The target is a phosphorylated carbohydrates phosphatase from Cyanophyceae; the chain modelled here may be only one domain of it.

Target sequence: MQHNAHDAATEGAVSRDLEALIFDMDGVLCDTMPFHLAAWLQYSSTVPELAGASQERLEQMGGKRNQELLPELLGRPVPKADVRRWGAEKEAVYRDMIRGRIEWLPGLVEFLTQAQAKGLRLGLGTSACRENVELLLAHENLGDFFEVRVIDADVERGKPDPQCYSLVAERLGIAPEKCLVFEDATAGVQAARNAGMACWGVLTTCSAVALHDAGAEYCIKNFQDSCLPVIMPQASV

The site poses a mixed chemical problem. Its center is greasy and helical, with F35, L37, L41, M97 and I98 exposed to a partner. Around that patch sit charges of both signs, D31, D96, R101 and E103, and to one side runs a loop, L203 to C206, that offers its backbone. A binder has to bury the greasy part without leaving the charges unanswered.

The starting binder is a 69-residue helical minibinder.

Starting binder sequence: MTAEEIDDRGFRLLRRLNQYREDPNFFEFTRQYALLRLMVRTGKSSLEAVQATLDRIEALARKIAEANA

Backbone model:
Amino acid sequence: MQHNAHDAATEGAVSRDLEALIFDMDGVLCDTMPFHLAAWLQYSSTVPELAGASQERLEQMGGKRNQELLPELLGRPVPKADVRRWGAEKEAVYRDMIRGRIEWLPGLVEFLTQAQAKGLRLGLGTSACRENVELLLAHENLGDFFEVRVIDADVERGKPDPQCYSLVAERLGIAPEKCLVFEDATAGVQAARNAGMACWGVLTTCSAVALHDAGAEYCIKNFQDSCLPVIMPQASV
Amino acid sequence: MTAEEIDDRGFRLLRRLNQYREDPNFFEFTRQYALLRLMVRTGKSSLEAVQATLDRIEALARKIAEANA
């Protein structure tokens, strides 16, 4: 008999009286991780220093910034100039791959529209570079929903450090306990919890078990999940 | 098929098959898609080589779809 996750989500959302929703970008707004992997595979085939990357390491690359990824991928220190150059060139391959082909997770635009209409403040907290953020958020003017955007360049330390999400809440002027984060990666769930925020998992990247173990209160496949209306402020009258 | 049509076909397959990313053939499917993109974008490969890579992609996609049907 399946545990009823609907009841858990209902209990948590009601008890918090939420004022803000904060979103990761990759794997939450759009299911981008397979294209990040493809971009690495394409780019690395053109760079001799990158050709030796094991399949196991490449499959574990999700959620990390390029300065953390490249030394792990290669099993050795990497000069900062190479990190910058290889990172920028790989992200250009990625942007070329997805330009004109962006599709939101099902129900996203409808959910953001309803949340905004109900008075929830909306923020973005992502490990992505500026160019990737600009590309995705320009599509269908999705960026118009997000009052605050915190990106890789805005933080000193990446997820699971809470800085990304703490900064979003700070700029919104909303207490962390009034925020709900949507995340697809365990490091991001930990970042939200370390920031003192509730977190719902999005099942594009990690299993529900992994996200729950990291601290997610509830997991959704996409933004058509039947529990999403529960987190909306209740209309008076 | 034009280079753009070949690339677009591979892109849509990768998007659809990502739901099966745990399948043991998914990594190789993704690698072949990456190779196809490189061949098409550089224009340095024969039509025969491009078609062979596309055939491998299609075969891997069928394996993944059948294993997860």
């Amino acid at each position: 008999m399946q545990h009823n996750a609907h009841d858990a989500a209902t209990e948590g959302a009601v008890s918090r009286d939420l004022e803000a929703l904060i979103f990761d970008m990759d794997g939450v707004l759009c299911d981008t991780m397979p294209f990040h992997l493809a971009a690495w595979l394409q780019y690395s085939s053109t760079v001799p220093e990158l050709a030796g990357a094991s399949q196991e390491r490449l499959e574990q690359m999700g959620g990390k910034r390029n300065q953390e990824l490249l030394p792990e991928l290669l099993g050795r220190p990497v000069p900062k100039a190479d990190v910058r150059r290889w990172g920028a060139e790989k992200e250009a391959v990625y942007r070329d791959m997805i330009r004109g082909r962006i599709e939101w997770l099902p129900g996203l635009v409808e959910f953001l529209t309803q949340a905004q209409a109900k008075g929830l403040r909306l923020g973005l907290g992502t490990s992505a570079c500026r160019e990737n953020v600009e590309l995705l958020l320009a599509h269908e003017n999705l960026g118009d929903f997000f009052e605050v955007r915190v990106i890789d360049a805005d933080v000193e330390r990446g997820k699971p450090d809470p800085q990304c999400y703490s900064l979003v809440a700070e700029r919104l002027g909303i207490a962390p306990e009034k925020c709900l984060v949507f995340e697809d990666a365990t490091a991001g769930v930990q970042a939200a919890r370390n920031a003192g925020m509730a977190c719902w998992g999005v099942l594009t990247t990690c299993s529900a078990v992994a996200l729950h173990d990291a601290g997610a209160e509830y997991c959704i496949k996409n933004f058509q999940d039947s529990c999403l209306p529960v987190i909306m402020p209740q209309a008076s009258v | 098929m034009t280079a753009e049509e070949i690339d677009d076909r591979g892109f849509r397959l990768l998007r659809r098959l990502n739901q099966y990313r745990e399948d043991p053939n998914f990594f190789e499917f993704t690698r072949q898609y990456a190779l196809l993109r490189l061949m098409v974008r550089t224009g340095k490969s024969s039509l025969e080589a491009v078609q062979a890579t596309l055939d491998r992609i299609e075969a891997l996609a069928r394996k993944i779809a059948e294993a997860n049907a």

Its first helix sets F11 and L14 against the greasy patch, D7 and D8 against the target's R101, and R15 against E103. R21, in the loop that follows, reaches the target's 204–205 backbone. The second helix adds F27, T30, Y33 and A34 over L37, A38 and L41, with R37 and R41 facing D96. Structures and binding effects alike are computational predictions here, not measurements. Each variant is built on the incumbent, the best design so far.

## Variant 1: F26Y

F26 opens the binder's second helix and makes only slight contact with the target's P34. The mutation adds a hydroxyl to its ring. One would expect the F26Y variant, compared with the incumbent, to bind the target far more weakly, and the starting design stays in place. The model no longer settles on a reliable placement for Y26, so there are no new contacts to read. The added polar group may be unwelcome in a greasy setting.

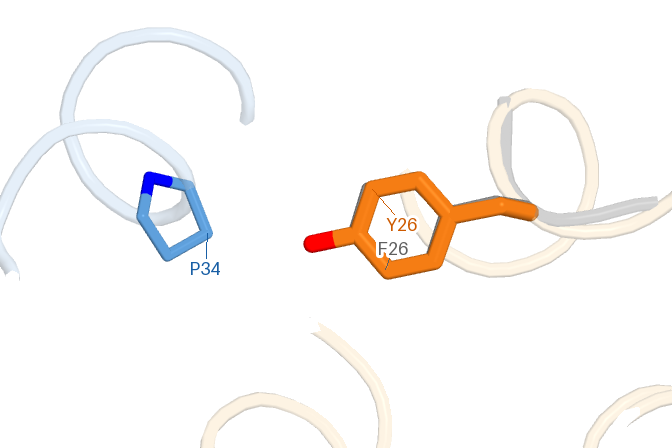
Close-up of F26Y laid onto the earlier design's pose, with the old side chain in gray, the new one in orange and the target's P34 in blue. The close-ups each come from a single predicted structure, whose polar contacts are dashed; the discussion ignores those that don't recur across predictions.

## Variant 2: R31K

R31, on the second helix, just grazes the target's L41. The mutation keeps the positive charge and shortens the side chain's head group. With R31K in place, the binder is predicted to outperform the incumbent, and K31 is carried forward. K31 grazes L41 much as R31 did, so the contacts do not explain the gain.

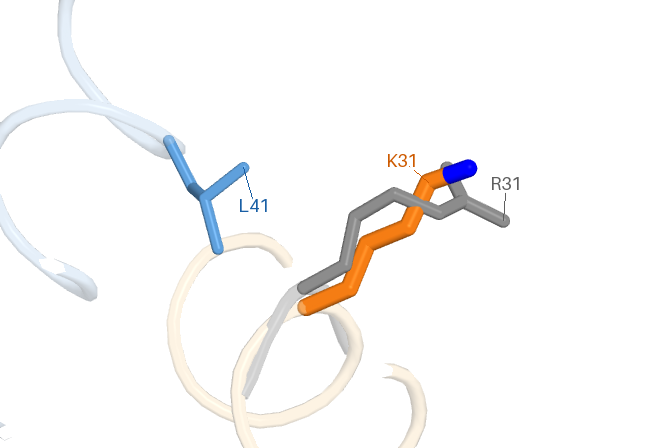
Close-up of R31K beside the target's L41.

## Variant 3: R37H

R37, further along the second helix, hydrogen-bonds to the target's Q42, pairs with D96 and packs on M97, but it also sits near the like-charged R101. Introduced into the incumbent, R37H produces a predicted gain in binding to the target, and H37 joins the design. The histidine hydrogen-bonds to both Q42 and D96 and still packs on M97. A likely reason is that it keeps the polar partners while easing the repulsion from R101.

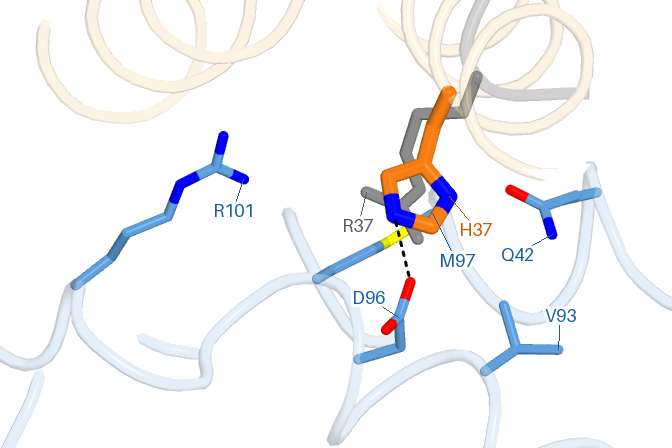
Close-up of R37H among the target's Q42, V93, D96, M97 and R101.

## Variant 4: L38T

L38 lies at the edge of the interface, packing on the target's Q42 and T46, with its backbone hydrogen-bonded to Q42. The predicted affinity conferred by L38T roughly equals that of the incumbent, which is kept. T38 packs on Q42 and hydrogen-bonds to it through its side chain, but loses T46. The new polar contact may offset the lost greasy surface.

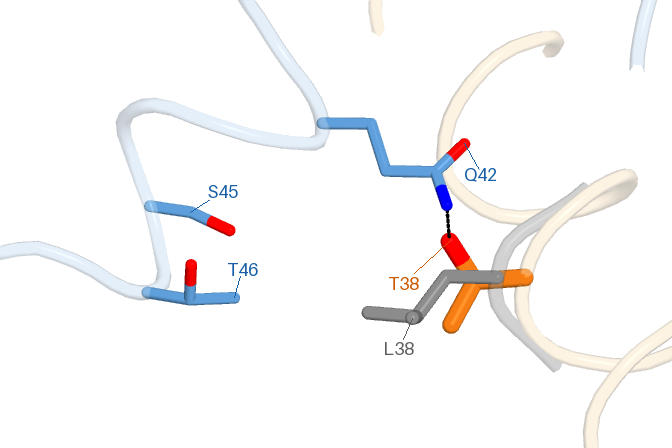
Close-up of L38T near the target's Q42, S45 and T46.

## Variant 5: N18M

N18, near the end of the first helix, hydrogen-bonds to the target's D31 and packs on P34. The mutation swaps a polar side chain for a longer, greasy one. Quick pass on N18M: by prediction, it seems about binding-neutral, and N18 remains. M18 packs on D31, P34 and F35, while the binder's R21 picks up a salt bridge to D31. Added greasy contact plausibly pays for the lost hydrogen bond.

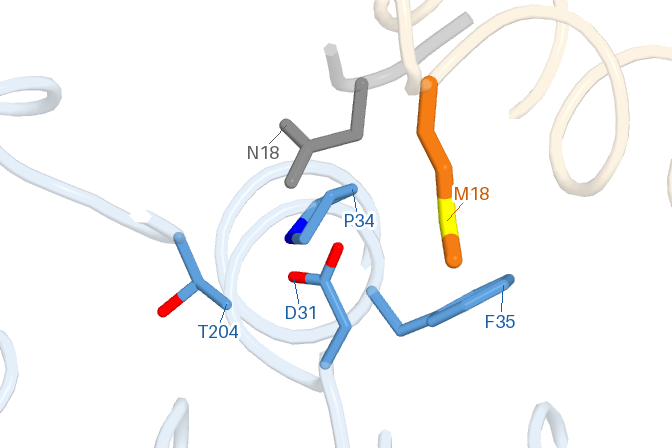
Close-up of N18M with the target's D31, P34, F35 and T204.

## Variant 6: R15K and H37N

Two mutations arrive together. R15, on the first helix, forms a salt bridge with the target's E103, packs on F35 and hydrogen-bonds to the backbone of R101. H37 bonds to Q42 and D96. One would expect the R15K and H37N variant, compared with the incumbent, to bind the target about as tightly, so neither mutation is adopted. K15 keeps the salt bridge and the F35 packing but not the bond to R101's backbone; N37 keeps Q42 and loses D96. The retained charge opposite E103 may help hold the level, though the pair cannot be separated.

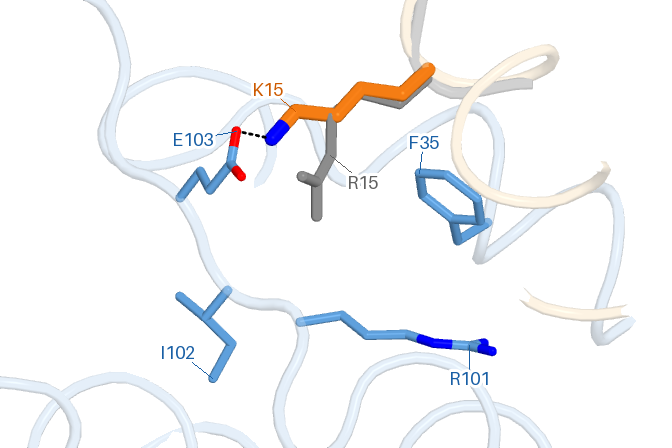
Close-up of R15K by the target's F35, R101, I102 and E103.

## Variant 7: K31P

K31, the lysine carried forward earlier, grazes the target's L41 from within the second helix. With K31P in place, the binder is predicted to underperform the incumbent by a large margin, and K31 stays. P31 itself packs on L41 and Q55, but neighboring F27 and T30 lose their packing on L41, and Y33 loses A38. Proline fits poorly inside a helix, which probably disturbs these neighbors.

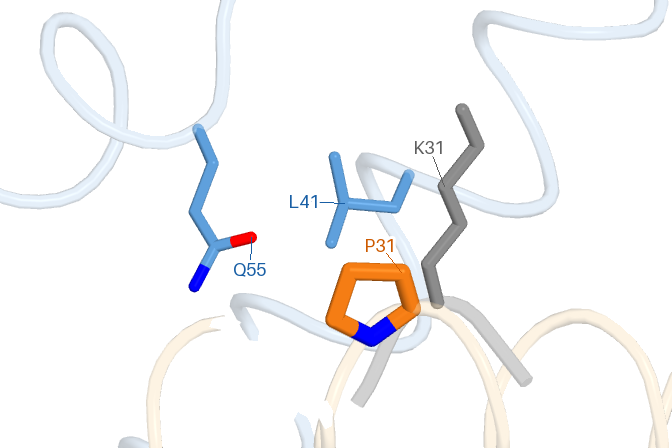
Close-up of K31P beside the target's L41 and Q55.

## Variant 8: R15Q

Here R15 is changed alone. In the incumbent it pairs with the target's E103, packs on F35 and bonds to the backbone of R101. Introduced into the incumbent, R15Q produces a predicted loss in binding to the target, and the arginine is retained. Q15 keeps only the packing on F35. The binder's R12 forms a salt bridge with E103 instead, apparently without making up the difference. The loss fits the removal of a positive charge facing an acidic residue.

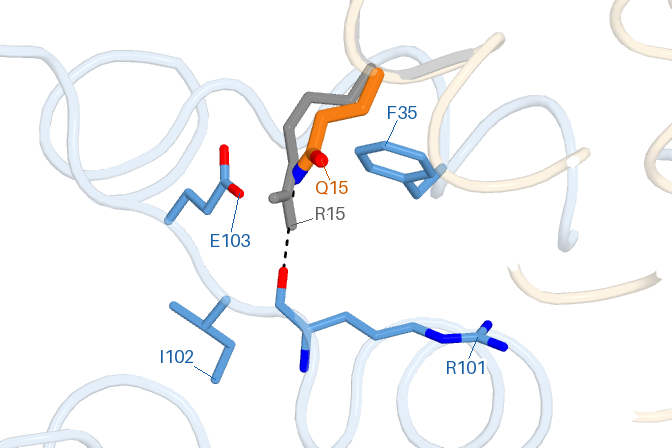
Close-up of R15Q near the target's F35, R101, I102 and E103.

## Variant 9: R15E and A34L

This variant reverses the charge at R15, the partner of the target's E103, and enlarges A34, a small second-helix residue that packs on A38, L41 and Q42. The predicted affinity conferred by R15E with A34L trails that of the incumbent by a wide margin, and both original residues are kept. The model gives no trustworthy placement for either new side chain. An acid facing E103 should repel it, and a leucine could crowd the helix contact, but the pair leaves the blame unassigned.

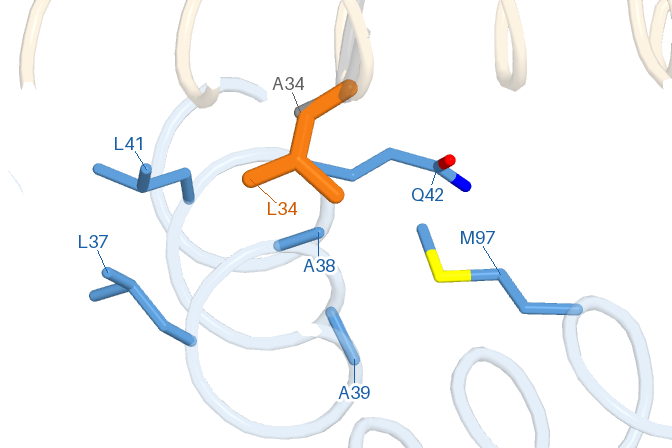
Close-up of A34L laid onto the earlier design's pose, with the target's L37, A38, A39, L41, Q42 and M97.

## Variant 10: R21Y

R21, in the loop between the binder's helices, packs on the target's T204 and T205 and hydrogen-bonds to their backbone. The mutation trades a long, charged chain for an aromatic ring. Quick pass on R21Y: it is predicted to hurt binding badly, and R21 holds its place. Y21 still packs on T204 and T205, and adds C206 with a hydrogen bond to its backbone. The local contacts therefore do not account for the size of the loss; the missing positive charge may contribute.

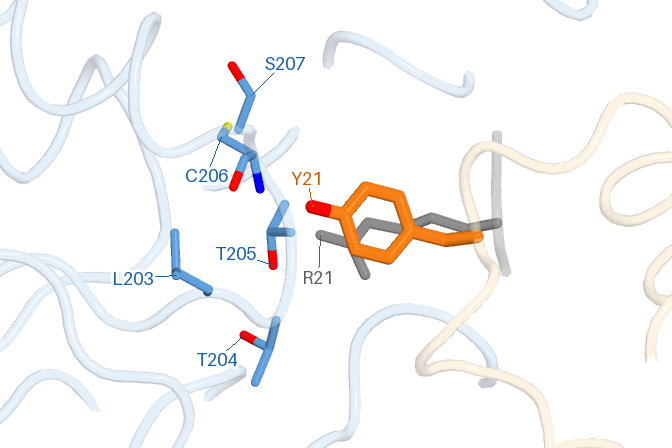
Close-up of R21Y against the target's L203, T204, T205, C206 and S207.

## Variant 11: F26Y again

F26Y returns, now on an incumbent that carries K31 and H37. F26 still has only slight contact with the target's P34. One would expect this variant, compared with the incumbent, to bind the target far more weakly, and F26 is kept once more. This time the model does place the complex, but the binder shifts: Y26 lies near D31, F11 loses F35 and I98, and L14 loses P34. The extra hydroxyl seems costly out of proportion to the residue's own contacts, perhaps because it disturbs greasy packing.

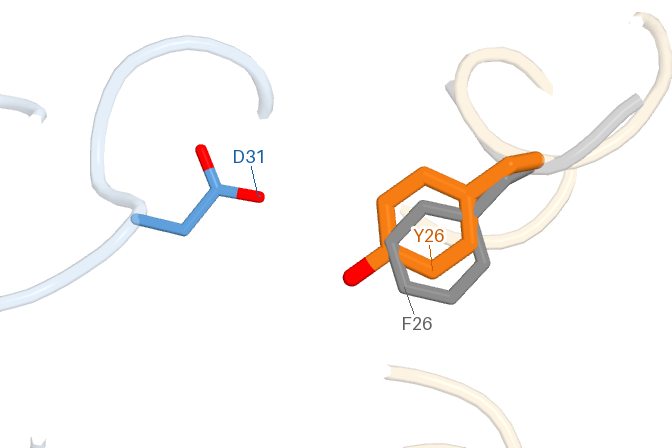
Close-up of F26Y with the old binder laid onto the new pose, beside the target's D31.

## Variant 12: F11I

F11, on the first helix, packs on the target's F35, M97, I98 and R101. The mutation keeps a greasy side chain but removes the ring. With F11I in place, the binder is predicted to fall far short of the incumbent, which keeps F11. I11 still packs on F35 and R101 but loses M97 and I98. The smaller side chain probably cannot cover the same surface.

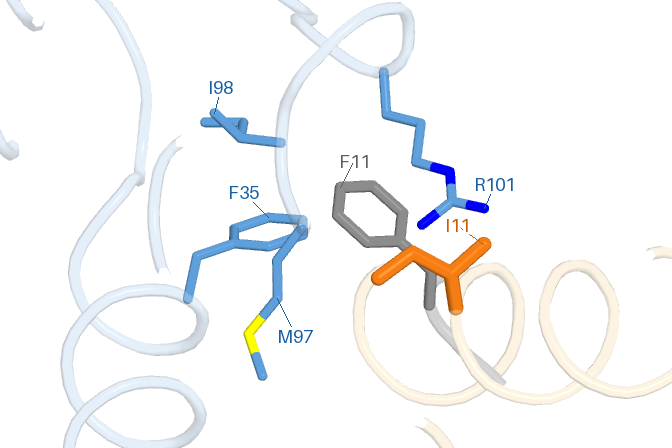
Close-up of F11I with the target's F35, M97, I98 and R101.

## Variant 13: K31N

K31 again gives way, this time to a short, uncharged side chain; the lysine had only grazed the target's L41. Introduced into the incumbent, K31N produces a large predicted loss in binding to the target, and K31 remains. N31 actually packs on L41, while Y33 loses A38. Asparagine, like proline, suits a helix less well than lysine does, which may matter more than the contact gained.

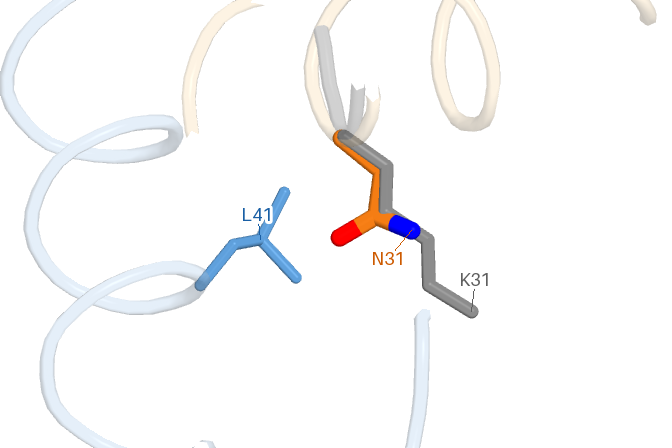
Close-up of K31N beside the target's L41.

## Variant 14: D8Q and N18H

Both mutations fall on the first helix. D8 forms a salt bridge with the target's R101; N18 hydrogen-bonds to D31 and packs on P34. The predicted affinity conferred by D8Q with N18H exceeds that of the incumbent, and both are carried forward. Q8 now packs on R101, and the binder's E4 gains a salt bridge to it. H18 keeps D31 and P34 and adds a hydrogen bond to the backbone of T204. The extra polar contacts fit the gain, but nothing shows how the two mutations share it.

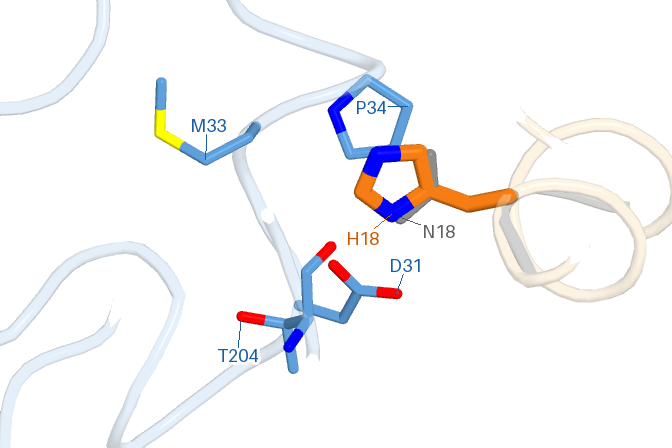
Close-up of N18H with the target's D31, M33, P34 and T204.

## Variant 15: R21P

In the new incumbent, R21 hydrogen-bonds to the backbone of the target's L203, T204 and T205 and packs on both threonines. Quick pass on R21P: it is predicted to hurt binding severely, and R21 is retained. P21 holds no lasting contact with the target. Proline has neither the charge nor the reach of arginine, a likely reason for the loss.

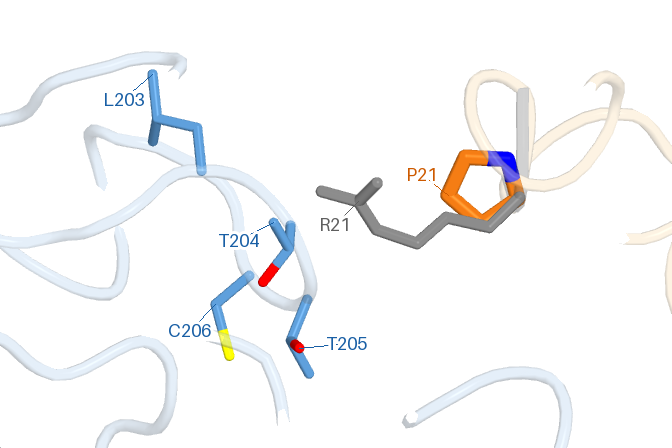
Close-up of R21P near the target's L203, T204, T205 and C206.

## Variant 16: L38K

L38 packs on the target's Q42 and bonds to it through its backbone. One would expect the L38K variant, compared with the incumbent, to bind the target about as tightly, so L38 stays. K38 still packs on Q42, though the backbone bond is lost. At this edge position, a long charged chain is probably accommodated without strain.

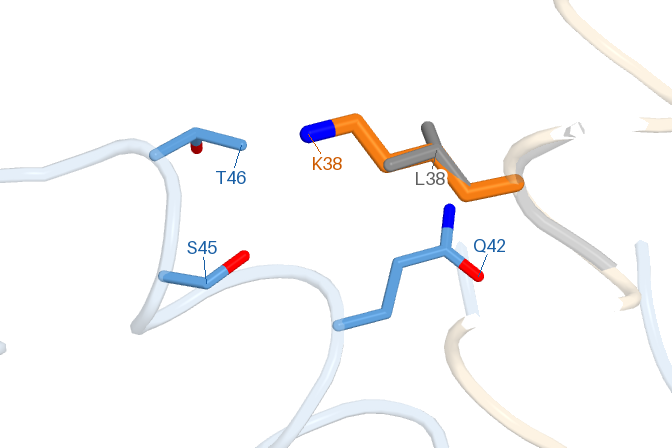
Close-up of L38K by the target's Q42, S45 and T46.

## The resulting design

The best design carries D8Q, N18H, R31K and R37H, and is predicted to bind far better than the starting binder.

Final binder sequence: MTAEEIDQRGFRLLRRLHQYREDPNFFEFTKQYALLHLMVRTGKSSLEAVQATLDRIEALARKIAEANA

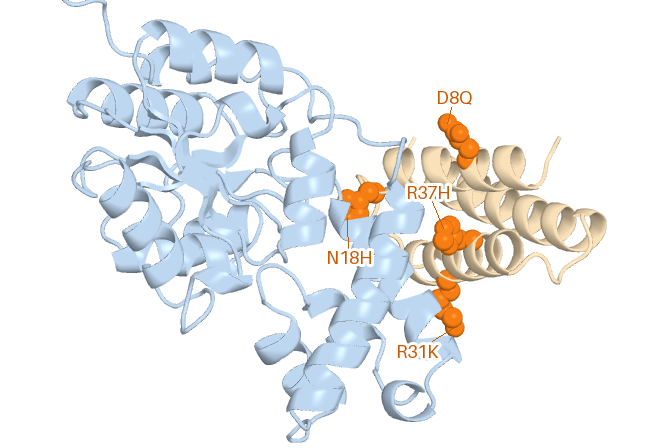
The whole final complex, with the target in pale blue, the binder in pale orange and the side chains that differ from the start as orange spheres.

## What this target wants from a binder

The predictions favor a large aromatic at position 11, over the target's F35, M97 and I98; isoleucine is too little. They favor a positive charge at 15, facing E103: glutamine weakens the design, lysine holds level alongside H37N, and glutamate fails badly alongside A34L. They also favor arginine at 21, along the L203–T205 backbone, where tyrosine and proline both cost heavily.

Position 37 does well with histidine, which serves Q42 and D96 beside R101. Position 18 accepts asparagine or methionine, and histidine appears in an improved design together with D8Q, so its own share is unknown. Position 38 tolerates leucine, threonine or lysine.

Two positions matter more than their contacts suggest. Position 26 should stay phenylalanine, since tyrosine fails on two backgrounds. Position 31 prefers lysine to arginine, and both proline and asparagine do poorly there.

F27, T30 and Y33 cover much of the greasy patch but are never varied, so their importance is inferred from contacts alone. The changes to avoid are a smaller side chain at 11, loss of positive charge at 15 or 21, and proline at 21 or within the second helix at 31.